The binder covers a largely nonpolar surface of a pilus assembly protein from Alphaproteobacteria, formed by a helical stretch rich in aromatic side chains and a neighbouring loop and strand. All structures and effects on binding described here are computed predictions, not measurements.

Target sequence: MKRLLRNFLVDTSAATSFETVIIFPLFTWAWIGTFSFFDAYRVYNTSIKSTYAIADLISRQTSTVYGYDVEGMAEMLEMMIRDTTGVEMRVTQILRDTEGDYRVDWSHGTGSQAQLYTSNLSEFEDRLPDMANGERVVLVESFVVYEPAFSYGITDLEFENFTVTRPRYAGQVPYDDDMTPPTS

Starting binder sequence: HHHKSKRELLLELLEEYDETIIEINKEGYEALESGEEDGDEIMIRTLAKVARAQSKYLRRFAEILAQ

Co-folded model of the target and the binder:
Amino acid sequence: MKRLLRNFLVDTSAATSFETVIIFPLFTWAWIGTFSFFDAYRVYNTSIKSTYAIADLISRQTSTVYGYDVEGMAEMLEMMIRDTTGVEMRVTQILRDTEGDYRVDWSHGTGSQAQLYTSNLSEFEDRLPDMANGERVVLVESFVVYEPAFSYGITDLEFENFTVTRPRYAGQVPYDDDMTPPTS
Amino acid sequence: HHHKSKRELLLELLEEYDETIIEINKEGYEALESGEEDGDEIMIRTLAKVARAQSKYLRRFAEILAQ
């Protein structure tokens, strides 16, 4: 009896060892891909929260925001998200004029993002909040490029975030397109 | 005589499993990138699909191994 059991276990063990050598790496590979998806979810979620934080910062400005400040905010956003391959922003102040028409006061895009013009606003009107005539809002967009470590042939993901905030204090955020930060 | 060995059955099942997991994750990445759904719901749905697939395929592997 012990000899027959032993022979059976040896045969089963040999077959199991081969099957284990083939099967376990493929199972492990699938779980590694799932952890990579969880990291993409973290970047997605953090990018949304960080964009809101930057929009809140902009909404509190009472002094002039310069082009170099928007560039610095994009760098700050990239640091807040971590493990991205690139972050770009576009910040646009929109006025609803006395006749009820929407206009761009100013727009700044970083990197490859072109600024918005009044002619572009038709694409956004459904997503803008209710605005009184003479009211201004600031549209903050972020464009986050994420490259998963293990993505099954999917290359870069691009997360686009969009938020609208109201200037809290001055009714508007003043802007100047100067790109040269002060020496300090 | 197209009887498949235990080894061939396990390899075929592994390929099917890997394809299933790849598709589930690909759908999850595409949903996150689109921005049309709540990311928390996408995450929960994707992980639940992976867990269910793992459970299904582990049972099928065990059945073949028991042959």

The binder is a 67-residue minibinder with two helices. Its first helix runs from target I23 and F27 towards Y152, I154 and L157, and its second returns past target Y41, F38 and W31. Each candidate makes one or more replacements in the current lead, initially this starting design, and is compared with it.

## Candidate 1: position 43

The replacement is M to R at position 43, in the second helix, where methionine rests against target F38 and Y41. The predicted effect is negative. No reliable binding pose emerges, perhaps because a charged group is poorly accommodated among these aromatic rings.

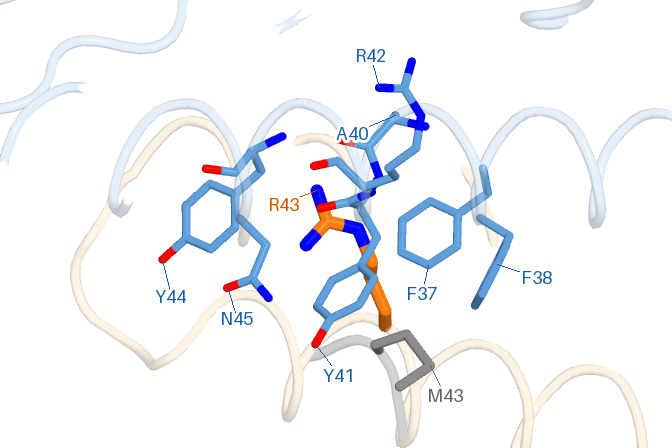
M to R at position 43, overlaid on the earlier pose near target F38 and Y41, with the old side chain gray, the new one orange and target residues blue. Dashes in these pictures mark polar contacts in a single prediction; the text goes by what most predictions agree on, which may be fewer bonds.

## Candidate 2: positions 32 and 39

This candidate combines L to W at position 32 with G to V at position 39. The leucine sits among target F37, A40, Y41 and Y44, while the glycine backbone hydrogen-bonds to Y44. Together they have a negative predicted effect, and the binder's placement becomes uncertain. Both add bulk, so either could crowd the site.

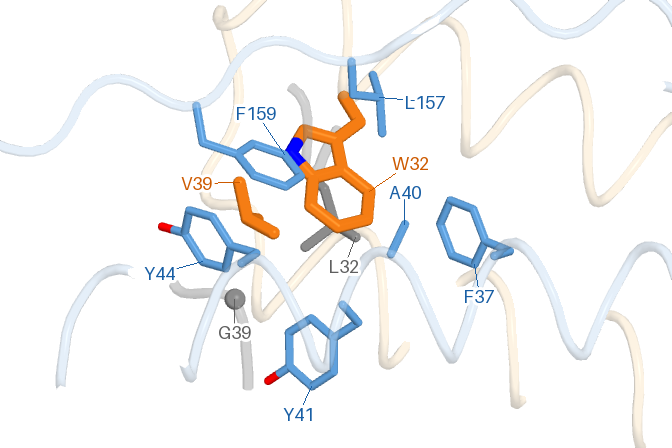
L to W at position 32 and G to V at position 39, beside target F37, A40, Y41 and Y44.

## Candidate 3: positions 43 and 54

M to L at position 43 accompanies Q to T at position 54. The methionine touches target F38 and Y41, and the glutamine touches F27 and W31. Here the predicted effect is positive, and the candidate becomes the current lead. Leucine adds a contact with target F37, while threonine keeps F27 but loses W31. A branched nonpolar side chain may fit the aromatic cluster better, although the two contributions cannot be separated.

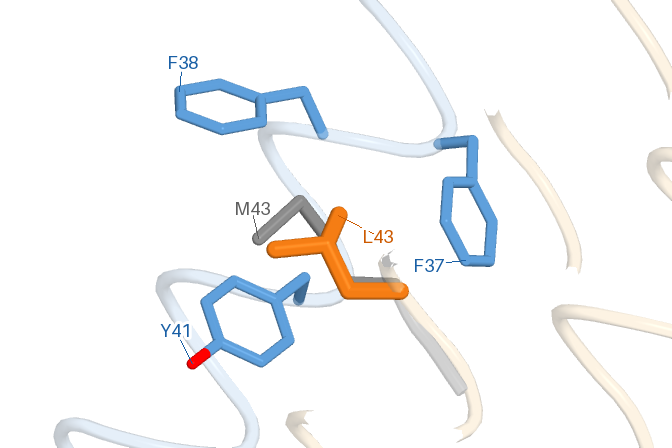
M to L at position 43, with target F37, F38 and Y41.

## Candidate 4: positions 39 and 43

The replacements are G to A at position 39, which now only grazes target Y41 and Y44, and L to V at position 43, which meets F37, F38 and Y41. Their predicted effect is negative. Alanine lies against both tyrosines and valine keeps leucine's partners, but binder L32 trades target F37 for F159. The added methyl group may shift the helices, or the shorter valine may fill its space less well.

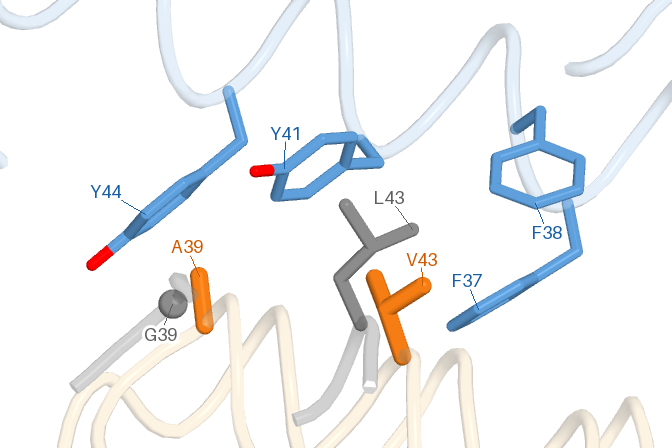
L to V at position 43 and G to A at position 39, near target F37, F38, Y41 and Y44.

## Candidate 5: positions 32 and 40

L to F at position 32 is paired with D to S at position 40. The leucine contacts target F37, A40, Y41 and Y44, and the aspartate hydrogen-bonds to Y41. A strongly negative effect is predicted, with no dependable pose. An oversized ring, removal of the aspartate's hydrogen bond, or both could be responsible.

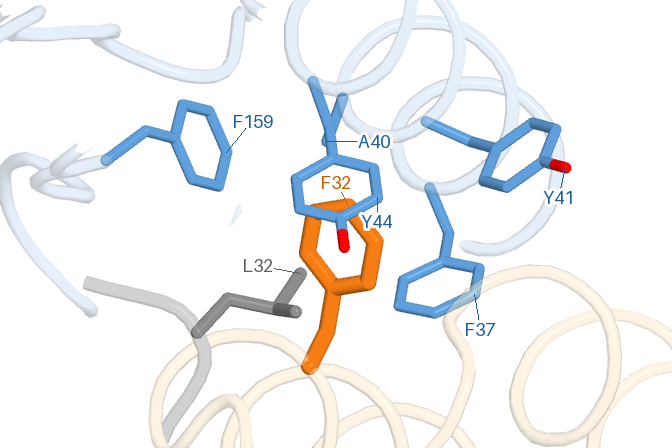
L to F at position 32, among target F37, A40, Y41, Y44 and F159.

## Candidate 6: position 25

In the first helix, N to F at position 25 replaces a polar residue that touches target Y152. The predicted effect is positive, so phenylalanine enters the current lead. Its ring keeps Y152 and reaches target G33, T34 and F37, probably filling the space that glycine leaves on the target helix. Elsewhere, the backbone of binder E37 gains a hydrogen bond to target Y44, while binder Y17 and K26 lose contact with target A30 and I154, respectively.

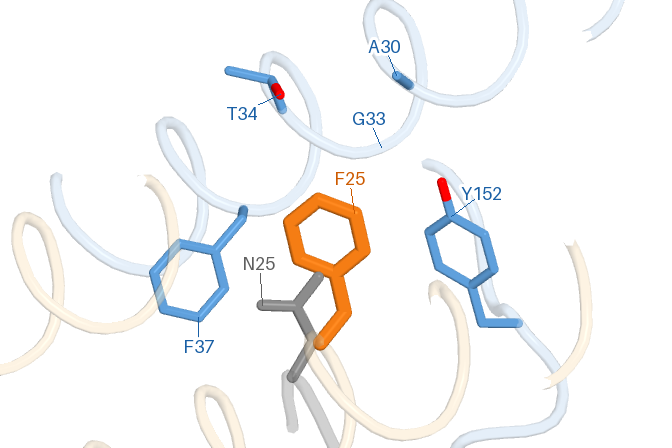
N to F at position 25, with target G33, T34, F37 and Y152.

## Candidate 7: positions 18, 33 and 61

This candidate carries D to F at position 18, E to K at position 33 and F to V at position 61. The aspartate touches target W29, and the phenylalanine brushes target I22. The glutamate lies along L157 and E158, hydrogen-bonding to the E158 backbone. For the combination, the predicted effect is negative. Binder F18 adds target L26 and V61 makes no lasting contact, while K33 retains only L157. The lost backbone hydrogen bond is a plausible cause, though it is not isolated.

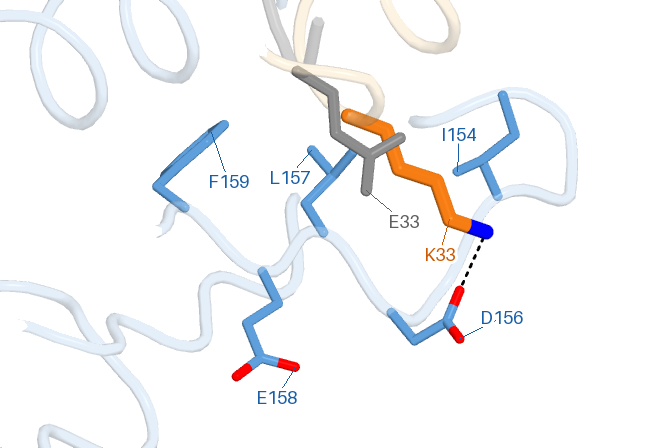
E to K at position 33, beside target L157, E158 and F159.

## Candidate 8: positions 18 and 51

D to R at position 18, next to target W29, comes with A to F at position 51, which has no persistent target contact. The pair has a positive predicted effect, and both are carried forward. Arginine still meets W29, and phenylalanine makes no lasting contact. Arginine can interact favorably with a tryptophan ring, but the unchanged contacts do not explain the gain.

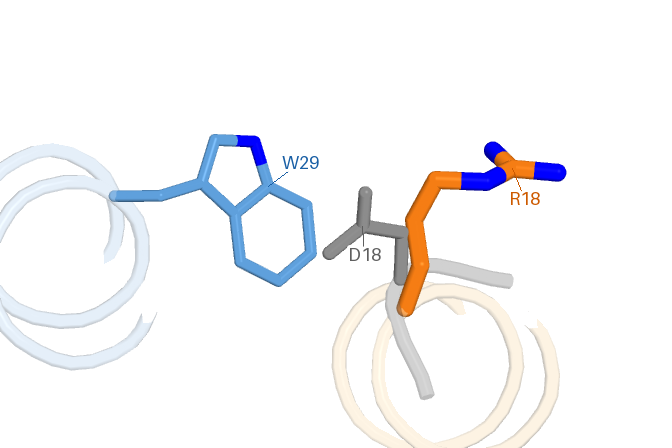
D to R at position 18, beside target W29.

## Candidate 9: position 22

I to A at position 22 shortens a side chain touching target W29 and Y152. The predicted effect is neutral, leaving the current lead in place. Alanine keeps Y152 and gives up W29, suggesting that isoleucine's extra reach contributes little.

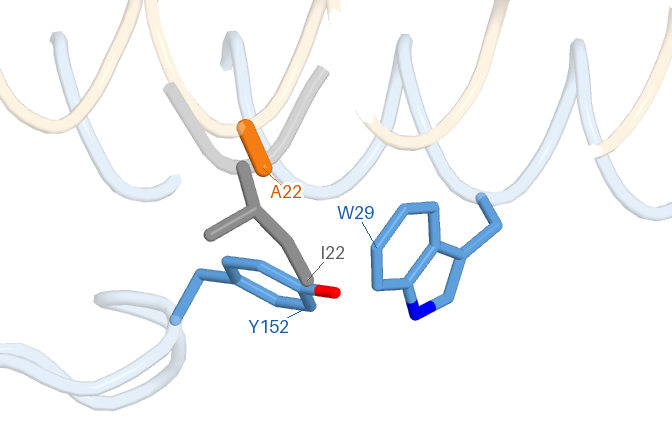
I to A at position 22, with target W29 and Y152.

## Candidate 10: position 32

L to A at position 32 trims the side chain lying among target F37, A40, Y41 and Y44. On its own, this replacement has a strongly negative predicted effect. The binder no longer adopts a well-defined pose, probably because alanine leaves a nonpolar hollow unfilled. Since the candidates with larger rings here also lose out, leucine's size appears well matched.

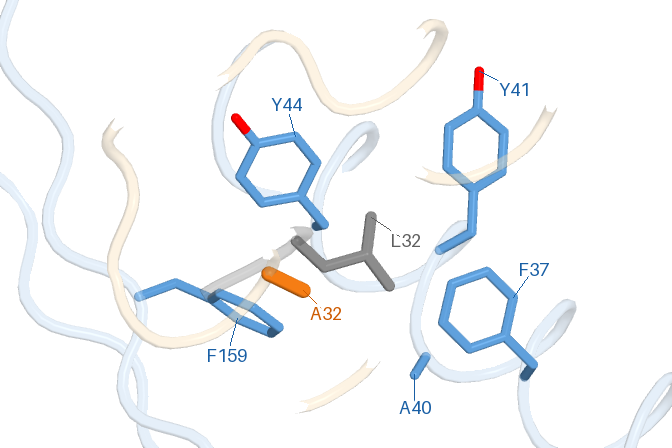
L to A at position 32, among target F37, A40, Y41, Y44 and F159.

## Candidate 11: positions 33 and 43

E to R at position 33 joins L to S at position 43. The glutamate contacts target L157 and hydrogen-bonds to the E158 backbone, while the leucine meets F37, F38 and Y41. The effect predicted is strongly negative, and no pose can be trusted. Arginine probably cannot reproduce the glutamate's bond, and serine offers little nonpolar surface; either change could suffice.

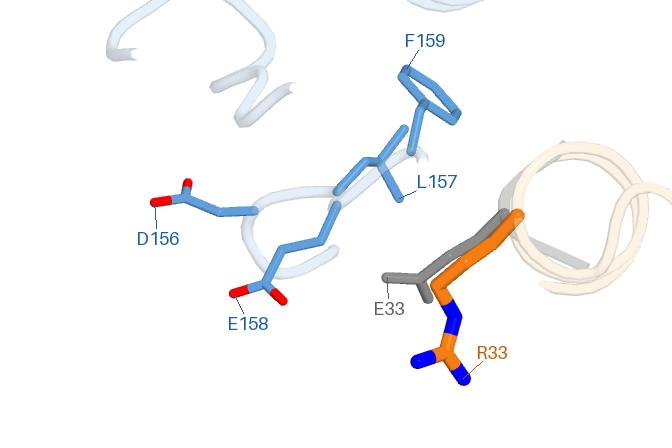
E to R at position 33, near target D156, L157, E158 and F159.

## Candidate 12: positions 22 and 58

I to A at position 22, beside target W29 and Y152, is combined with L to E at position 58, which touches target I23 and F27. Essentially no effect is predicted, and neither is retained. Alanine keeps only Y152, while glutamate preserves both of leucine's partners. Binder Y17 gains a hydrogen bond to the target L26 backbone, binder L14 loses L26, and binder K26 regains target I154. Position 58 may be exposed enough to tolerate a charge.

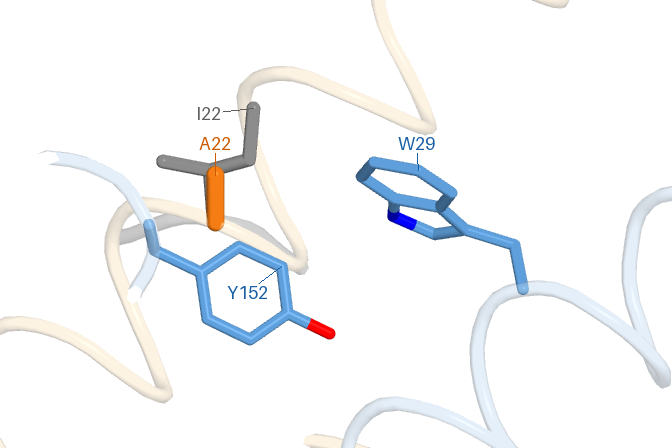
I to A at position 22, shown with target W29 and Y152.

## Candidate 13: positions 33, 43 and 61

The replacements are E to K at position 33, L to P at position 43 and F to A at position 61. The glutamate engages target L157 and E158, the leucine engages F37, F38 and Y41, and the phenylalanine has no stable partner. Their joint predicted effect is strongly negative. Lysine loses its hold on the strand, proline loses F37, and alanine makes no lasting contact. Binder E37 and D40 also part from target Y44 and Y41, although binder K26 regains I154. Proline may distort the second helix, compounding the loss at position 33.

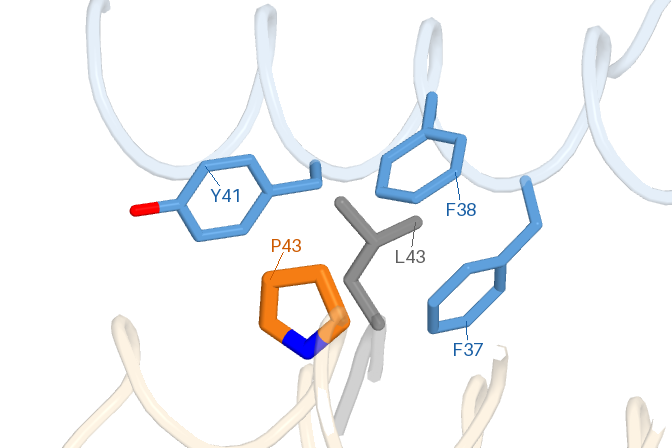
L to P at position 43, with target F37, F38 and Y41.

## Candidate 14: positions 17, 22 and 61

Y to A at position 17, I to A at position 22 and F to V at position 61 all reduce bulk. The tyrosine touches target L26, the isoleucine touches W29 and Y152, and the phenylalanine lacks a consistent contact. The predicted effect proves positive, and all three join the current lead. Binder A17 just reaches target L26, A22 keeps Y152, and V61 skims target I22. Binder L10 gains target I22, and K26 regains I154. Smaller side chains may let the helices settle differently; alanine at 22 is neutral alone, but no replacement can be singled out as the cause.

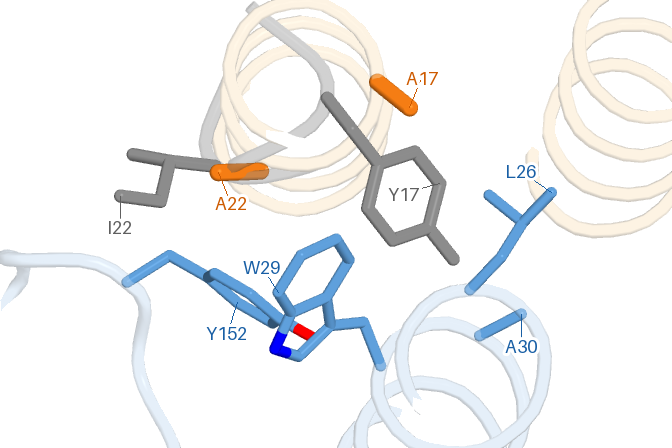
I to A at position 22 and Y to A at position 17, near target L26, W29, A30 and Y152.

## Candidate 15: positions 26 and 42

K to E at position 26 is made with I to R at position 42. The lysine rests on target I154, and the isoleucine lightly touches F37. The result is a strongly negative predicted effect. Glutamate keeps I154 and arginine hydrogen-bonds to target Y44, but binder E37 loses its backbone bond to that tyrosine. Binder L32 exchanges target F37 for Y41, and binder L47 gains F38. Arginine may disturb the packing around Y44, or glutamate may be repelled by acidic target residues such as D156.

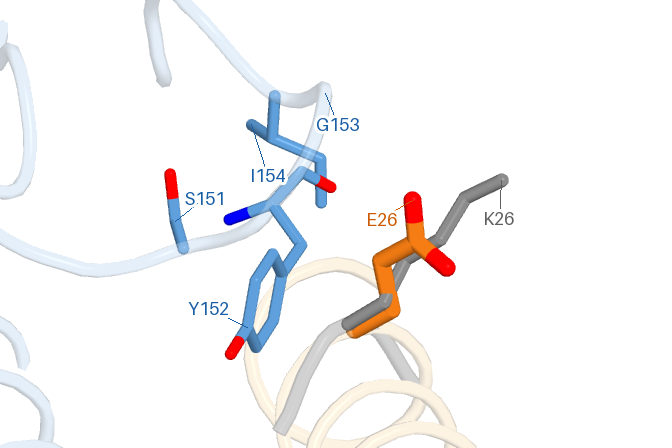
K to E at position 26, beside target S151, Y152, G153 and I154.

## Candidate 16: position 5

S to T at position 5 alters a loop residue with no regular target contact. The predicted effect is negligible, and serine stays. Threonine likewise has no partner, as suits a position outside the interface, although binder V61 picks up target I23.

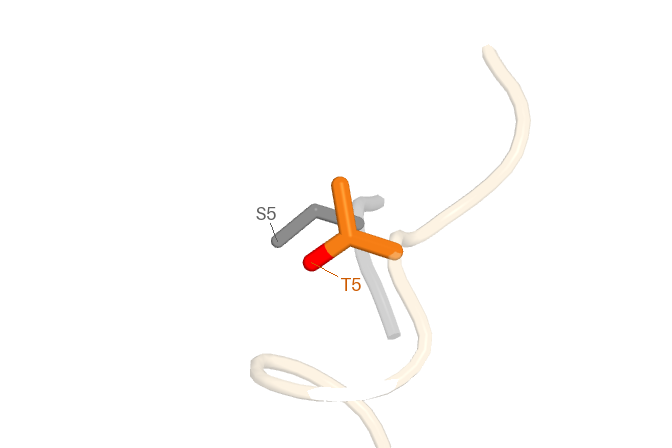
S to T at position 5, with no target residue close enough to be drawn.

## The resulting design

Candidate 14 is the best design overall. It has a confidently modelled interface and is predicted to be far better than the start. It carries A17, R18, A22, F25, L43, F51, T54 and V61.

Final binder sequence: HHHKSKRELLLELLEEARETIAEIFKEGYEALESGEEDGDEILIRTLAKVFRATSKYLRRVAEILAQ

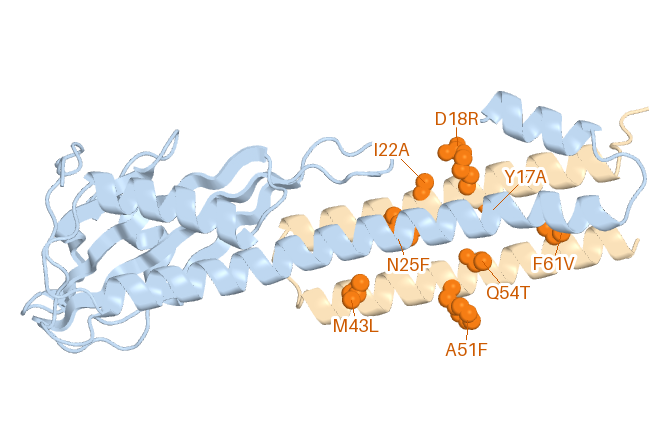
The final complex, with the target pale blue, the binder pale orange and side chains that differ from the start as orange spheres.

## What the predictions favor

The predictions favor close nonpolar packing around target F37. Binder position 25 benefits from phenylalanine lying over target G33 and T34. Position 32 prefers leucine: alanine alone is very costly, and larger rings fare badly in the combinations tried. Position 43 suits leucine against target F37, F38 and Y41; arginine is unfavorable there, and candidates with valine, serine or proline all fall behind, though each carries other replacements.

Polar contacts border this core. Binder E33 hydrogen-bonds to the target E158 backbone, and every candidate with a positive charge there is predicted to be worse. Binder Y29, never varied, reaches both the target helix and loop, hydrogen-bonding to S36 and the backbones of F37 and F150. Binder D40 and the E37 backbone engage target Y41 and Y44.

Binder positions 17, 22 and 61 accept small side chains, and position 58 tolerates glutamate. The predictions favor making changes at such permissive sites, while avoiding added bulk at 39, the pairing of E26 with R42, and charged or helix-breaking residues against the target's aromatic cluster.